# Side-chain changes in a minibinder against a C_GCAxxG_C_C family protein

The target was a C_GCAxxG_C_C family protein from Bacteroidota, or possibly one domain of it. Its site comprised helices and loops bearing many nonpolar side chains and several basic ones.

Target sequence: MKKSEIAKEKFQCFNCCQSVLLPFSEESGLPEKTALLLAFGFGGGMGRGATCGAVTGAYMVLGLKNTPVASIPEAKAKIKATVKEFNRKFIEKHGSLVCRELIGYDLSIPEEAEKASEADVFNTICPILVASSVEIIESEF

Starting binder, 66 residues: SEEEERRRVLDAIQTVMYAILGDDDDDDGEAGEEVEKFLEEVLADDKLDAEEMIRRFPAFMHEKLG

All structures and outcomes described here were computed rather than measured. Target residues are labelled as such; all others belong to the binder. Each design was compared with the parent sequence, the best so far, and its changes were carried forward only where stated.

## Q14W + G22D + H62L

In helix 1, Q14 lay against target I79 and G22 grazed target K80; H62 in helix 3 hydrogen-bonded to target R48. With these changes in place, predicted binding stayed level. W14 added target A75, while L62 lost the hydrogen bond. D22 took over D27's salt bridges to target K76 and K80, probably yielding little net gain.

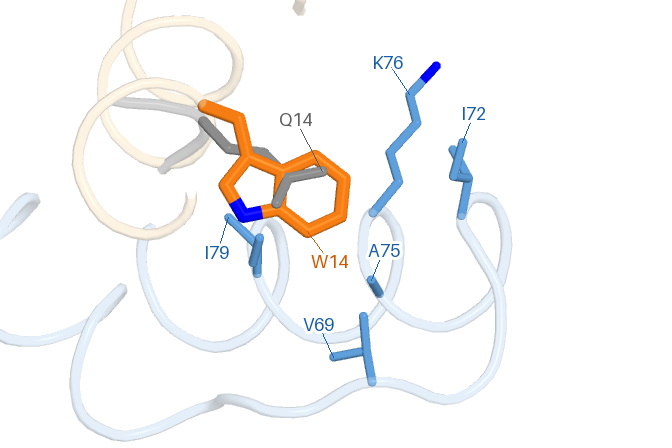
Q14W (old side chain gray, new orange) with target I72, A75, K76 and I79 (blue). Here and below, any dashes link polar atoms that lie close in one sampled model; the description keeps to bonds found in a majority of the models.

## Y18F + D27V

Y18 in helix 1 contacted target K76 and I79, and loop residue D27 paired with target K76 and K80. Predicted binding by this variant surpassed that of the parent sequence, and both changes were kept. F18 and L39 reached target I72, while D28 assumed the salt bridges. Nonpolar packing may thus have grown without sacrificing charge pairing.

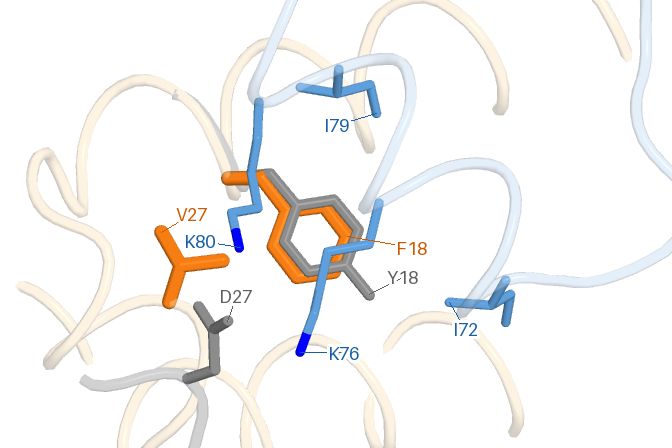
Y18F + D27V with target I72, K76, I79 and K80.

## V27D + F57M

V27 touched target K76 and K80; F57 in helix 3 rested on target L38 and F42. As a result of these changes, modelled affinity was neither gained nor lost. M57 preserved both nonpolar contacts, whereas D27 made no stable contact, suggesting that V27 was dispensable.

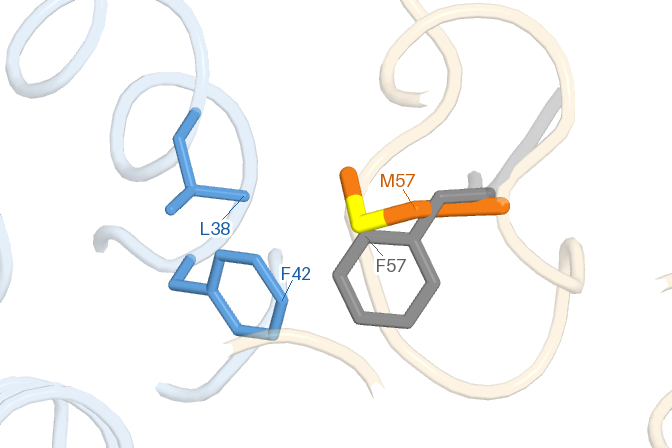
F57M with target L38 and F42.

## P58H

P58 in helix 3 had no lasting target contact. What P58H did was boost predicted binding greatly, and it entered the parent sequence. H58 hydrogen-bonded to the backbone of target L38 and F40, and I20 gained target T51 and Y59. Histidine probably helped by supplying a donor that proline lacks; removing proline may also have relieved helical strain.

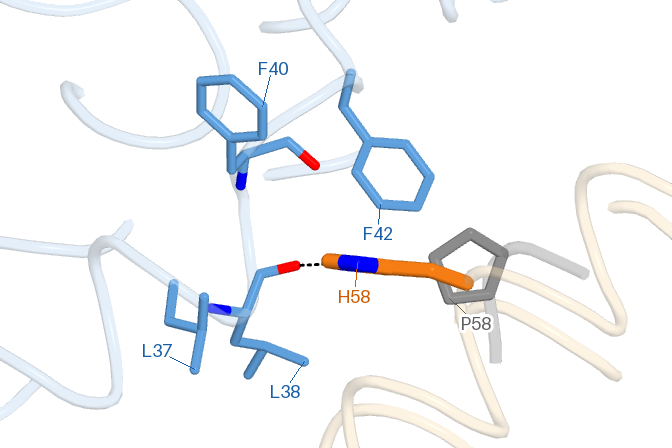
P58H with target L37, L38, F40 and F42.

## E4T + R8S + T15F

Along helix 1, E4 grazed target G29, R8 contacted target S28–L30 and L64, and T15 met target Y59, G63 and I79. Given these changes, the binder was expected to bind no differently. F15 added target L62, T82 and V83, while S8 retained only target S28 and L30, so gains and losses may have cancelled.

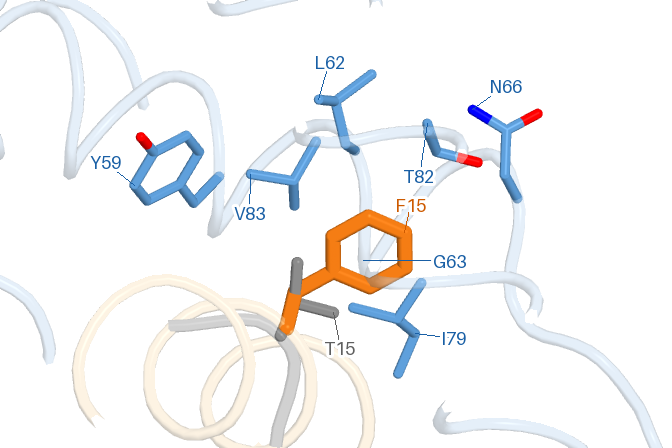
T15F with target Y59, L62, G63, I79, T82 and V83.

## R8Y + V16I + E36W

R8 hydrogen-bonded to the target L64 backbone, V16 in helix 1 contacted target F42, Y59 and M60, and E36 in helix 2 paired with target K76. The prediction was that binding went down. I16 added target T56 and W36 reached target P73, but this packing apparently did not repay the lost hydrogen bond and salt bridge.

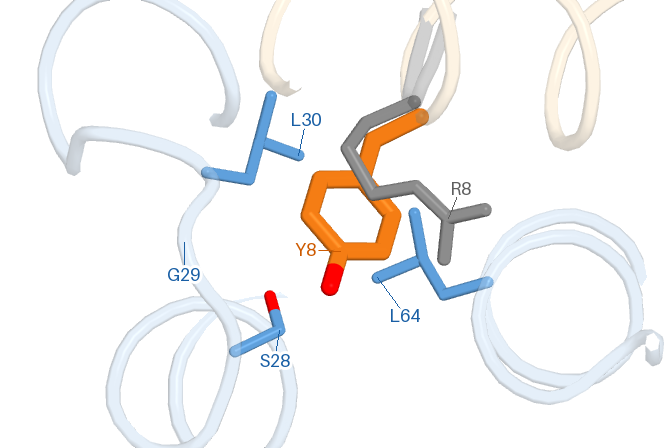
R8Y with target S28, G29, L30 and L64.

## D11S + A19Q + E40F

In helix 1, D11 skimmed target G63 and A19 faced target Y59 and V83; E40 in helix 2 touched target I72. With these changes in place, computed binding fell. Q19 and F40 kept the same partners, but F18 lost target I79. The larger, polar glutamine may have fitted poorly, although it was not tested alone.

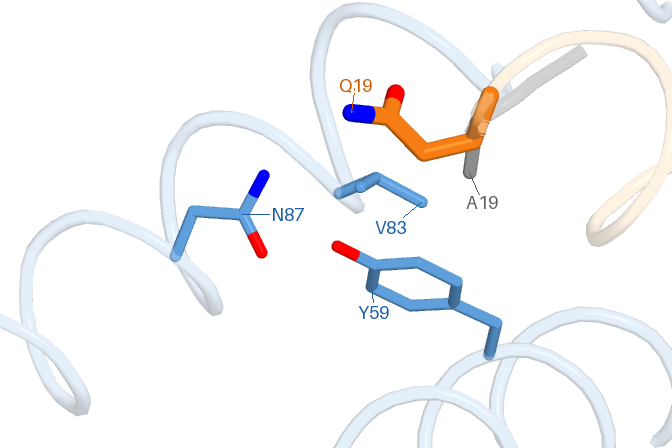
A19Q with target Y59, V83 and N87.

## I13S + T15G

I13 in helix 1 brushed target L38, and T15 sat against target Y59, G63 and I79. Predicted binding by this variant resembled that of the parent sequence. G15 gave up most of that packing, but R8 hydrogen-bonded to target T67 and D11 met target L64 and T67, possibly compensating.

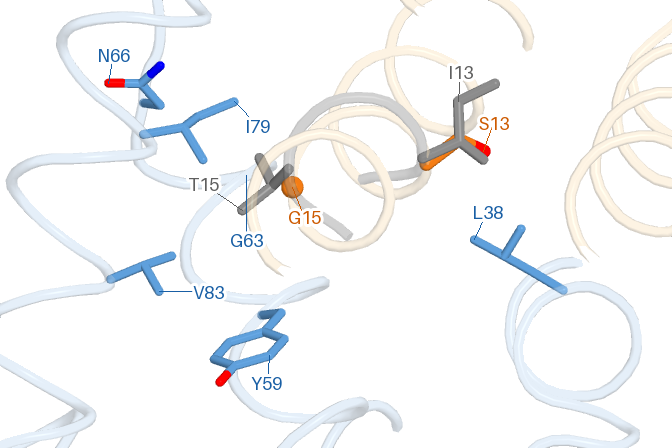
I13S + T15G with target L38, Y59, G63 and I79.

## I20V + D23V

I20 in helix 1 contacted target M46, T51 and Y59, and loop residue D23 paired with target K80. These changes brought neither gain nor loss of modelled affinity. V20 no longer reached target T51 and V23 could not form the salt bridge, suggesting that both contacts were minor.

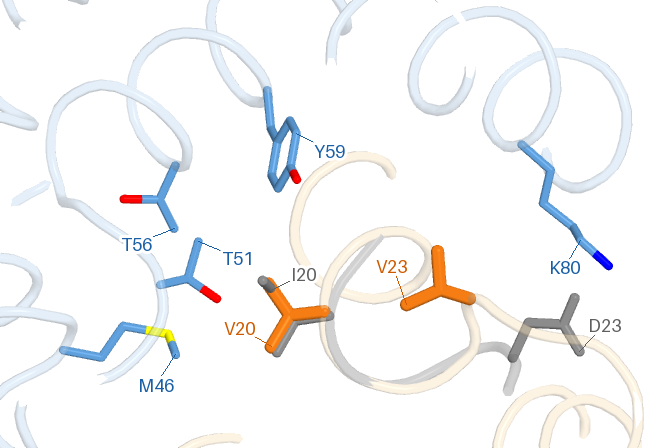
I20V + D23V with target M46, T51, Y59 and K80.

## E5T + I20V

E5 in helix 1 touched target P31 and hydrogen-bonded to target T34; I20 met target M46, T51 and Y59. The changes essentially left predicted binding as it was. T5 kept its packing without the hydrogen bond, and V20 again lost target T51. Shorter side chains seemed adequate at both positions.

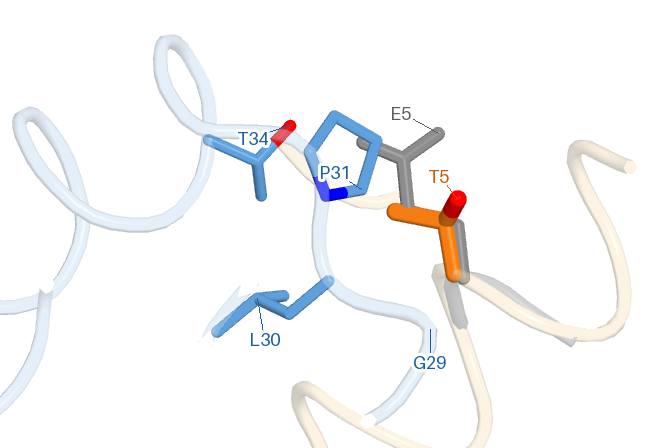
E5T with target G29, L30, P31 and T34.

## E5D + R7G + E40F

E5 contacted target P31 and T34, nearby R7 grazed target P68 and V69, and E40 touched target I72. Given these changes, the binder was predicted to bind about equally well. D5 kept only target P31, G7 made no stable contact, and F40 stayed on target I72. The lost contacts were probably peripheral.

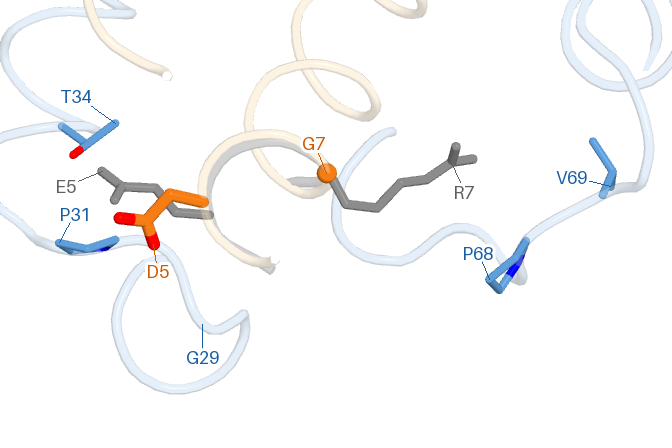
E5D + R7G with target P31, T34, P68 and V69.

## A12V + F18D

A12 in helix 1 faced target M60, and F18 lay across target I72, K76 and I79. Here, predicted binding was down. V12 added target L38 and L64, but D18 held none of the ring's contacts. Placing a charge beside two isoleucines was a plausible cause, though crowding by valine could not be excluded.

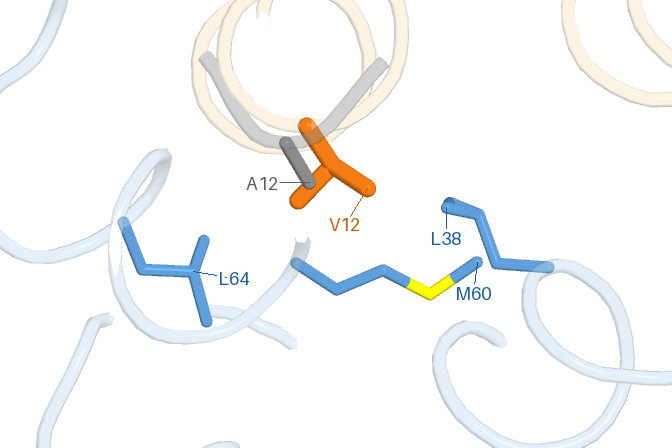
A12V with target L38, M60 and L64.

## D11Q + D25Q + G66Q

D11 lightly touched target G63, loop residue D25 had no stable partner, and terminal G66 grazed target R48. With these changes in place, predicted binding rose, and all three were kept. Q11 hydrogen-bonded to the backbone of target G63 and T67, whereas Q25 and Q66 gained no contacts. A longer, neutral donor at position 11 offered a likely explanation, but no design isolated it.

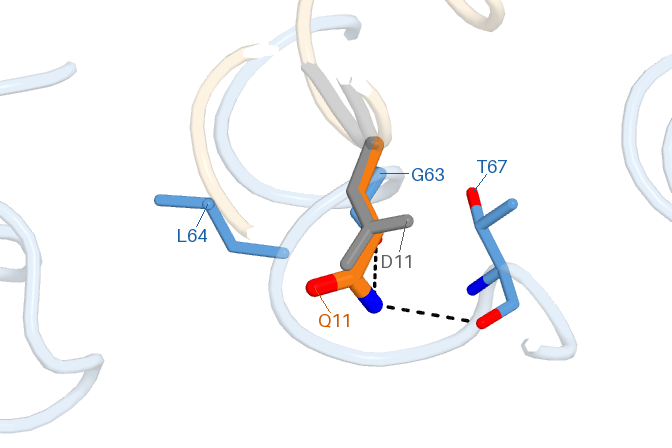
D11Q with target G63, L64 and T67.

## Q11T + A12I + E36Q

Q11 bridged target G63 and T67, A12 met target M60, and E36 paired with target K76. Predicted binding by this variant trailed that of the parent sequence. T11 bonded only to target G63, Q36 lost the salt bridge, and I12 added target L38 and L64. Either the polar losses or the added bulk could have been responsible.

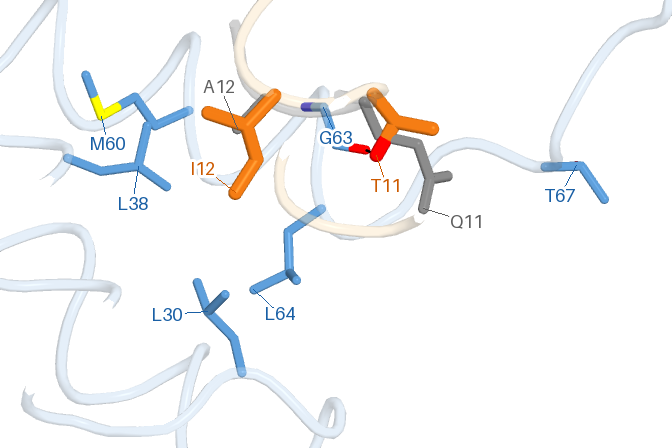
Q11T + A12I with target L38, M60, G63, L64 and T67.

## E5T + T15G

E5 hydrogen-bonded to target T34, and T15 contacted target Y59, G63 and I79. As a result of these changes, modelled affinity declined. T5 lacked the hydrogen bond, G15 made only glancing contact, and Q11 switched its bond from target G63 to target L64, suggesting that helix 1 had shifted.

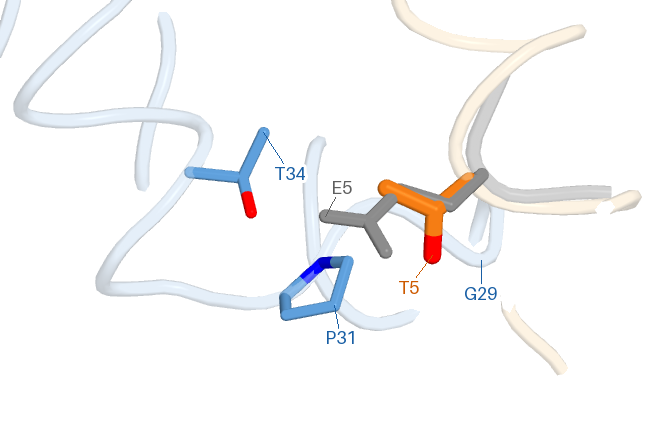
E5T with target G29, P31 and T34.

## T15G + D23Q + V42L

T15 rested on target Y59, G63 and I79; D23 and helix 2 residue V42 had no stable partners. The effect of the changes was to reduce predicted binding. Q23 hydrogen-bonded to target Y59 and touched target L97, while L42 remained uninvolved. This apparently failed to offset thinner packing at G15 and the loss of Q11's bond to target G63.

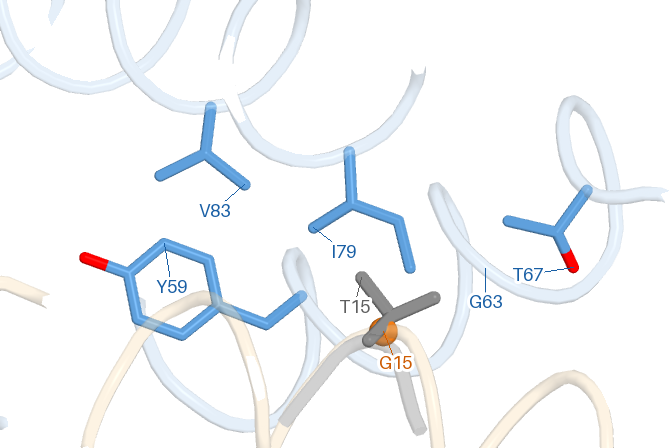
T15G with target Y59, G63, T67, I79 and V83.

## T15G + G22A + A31L

T15 had those same partners, G22 skimmed target K80, and A31 in helix 2 made no lasting contact. Given these changes, the binder was expected to bind worse. A22 settled against target K80 and L31 added nothing. G15 packed poorly and Q11 again lost its bond to target G63, pointing toward the shared glycine.

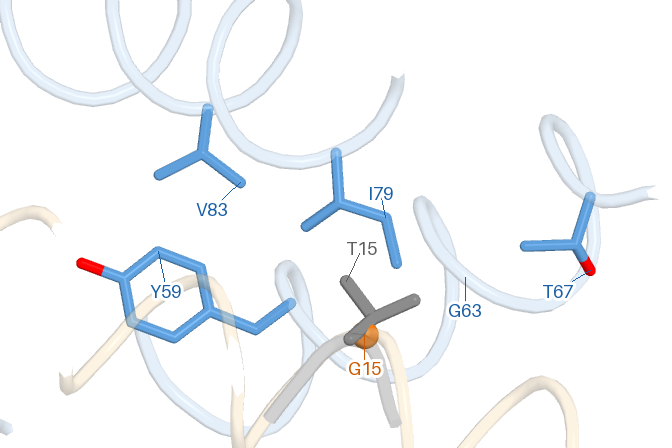
T15G with target Y59, G63, T67, I79 and V83.

## T15G

T15, against target Y59, G63 and I79, was changed alone. The prediction was that binding went down. Its packing largely vanished, Q11's bond moved from target G63 to target L64, and Q14 left target T67 and I79. Because glycine had been tolerated alongside I13S when position 11 was aspartate, threonine may have mattered partly by positioning Q11.

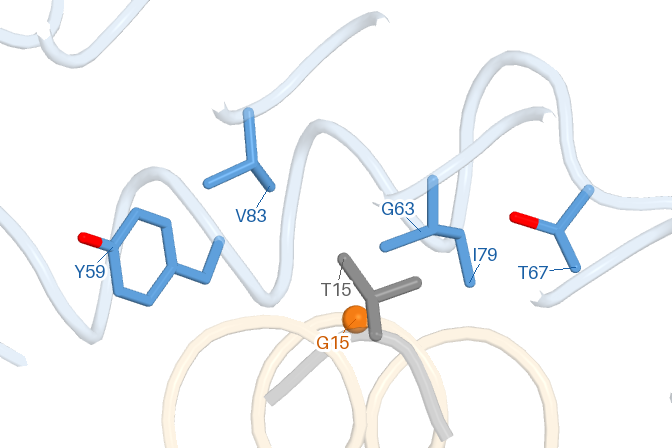
T15G with target Y59, G63, T67, I79 and V83.

## The best design and what the target favored

The best design carried D11Q + Y18F + D25Q + D27V + P58H + G66Q. It was predicted to bind far better than the starting binder, with a confidently modelled interface.

Final sequence: SEEEERRRVLQAIQTVMFAILGDDQDVDGEAGEEVEKFLEEVLADDKLDAEEMIRRFHAFMHEKLQ

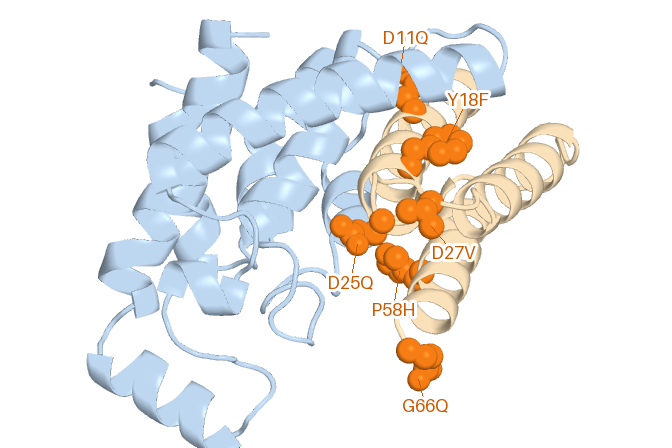
The final complex, with the target pale blue, the binder pale orange and side chains differing from the start as orange spheres.

The predictions favored side chains able to hydrogen-bond to the target backbone: most clearly H58 at target L38, and probably Q11 at target G63 and T67. They also favored a largely nonpolar helix 1 face, with T15 against target Y59, G63 and I79, F18 against target I72 and I79, and aliphatic residues at positions 16 and 20. Position 57 accepted phenylalanine or methionine against target L38 and F42.

Glycine at position 15 was the clearest thing to avoid once Q11 was present. Combined changes suggested, less firmly, keeping A12 and A19 small, avoiding aspartate at position 18, and retaining E36 opposite target K76. Extra contacts from bulkier side chains did not reliably improve predicted binding.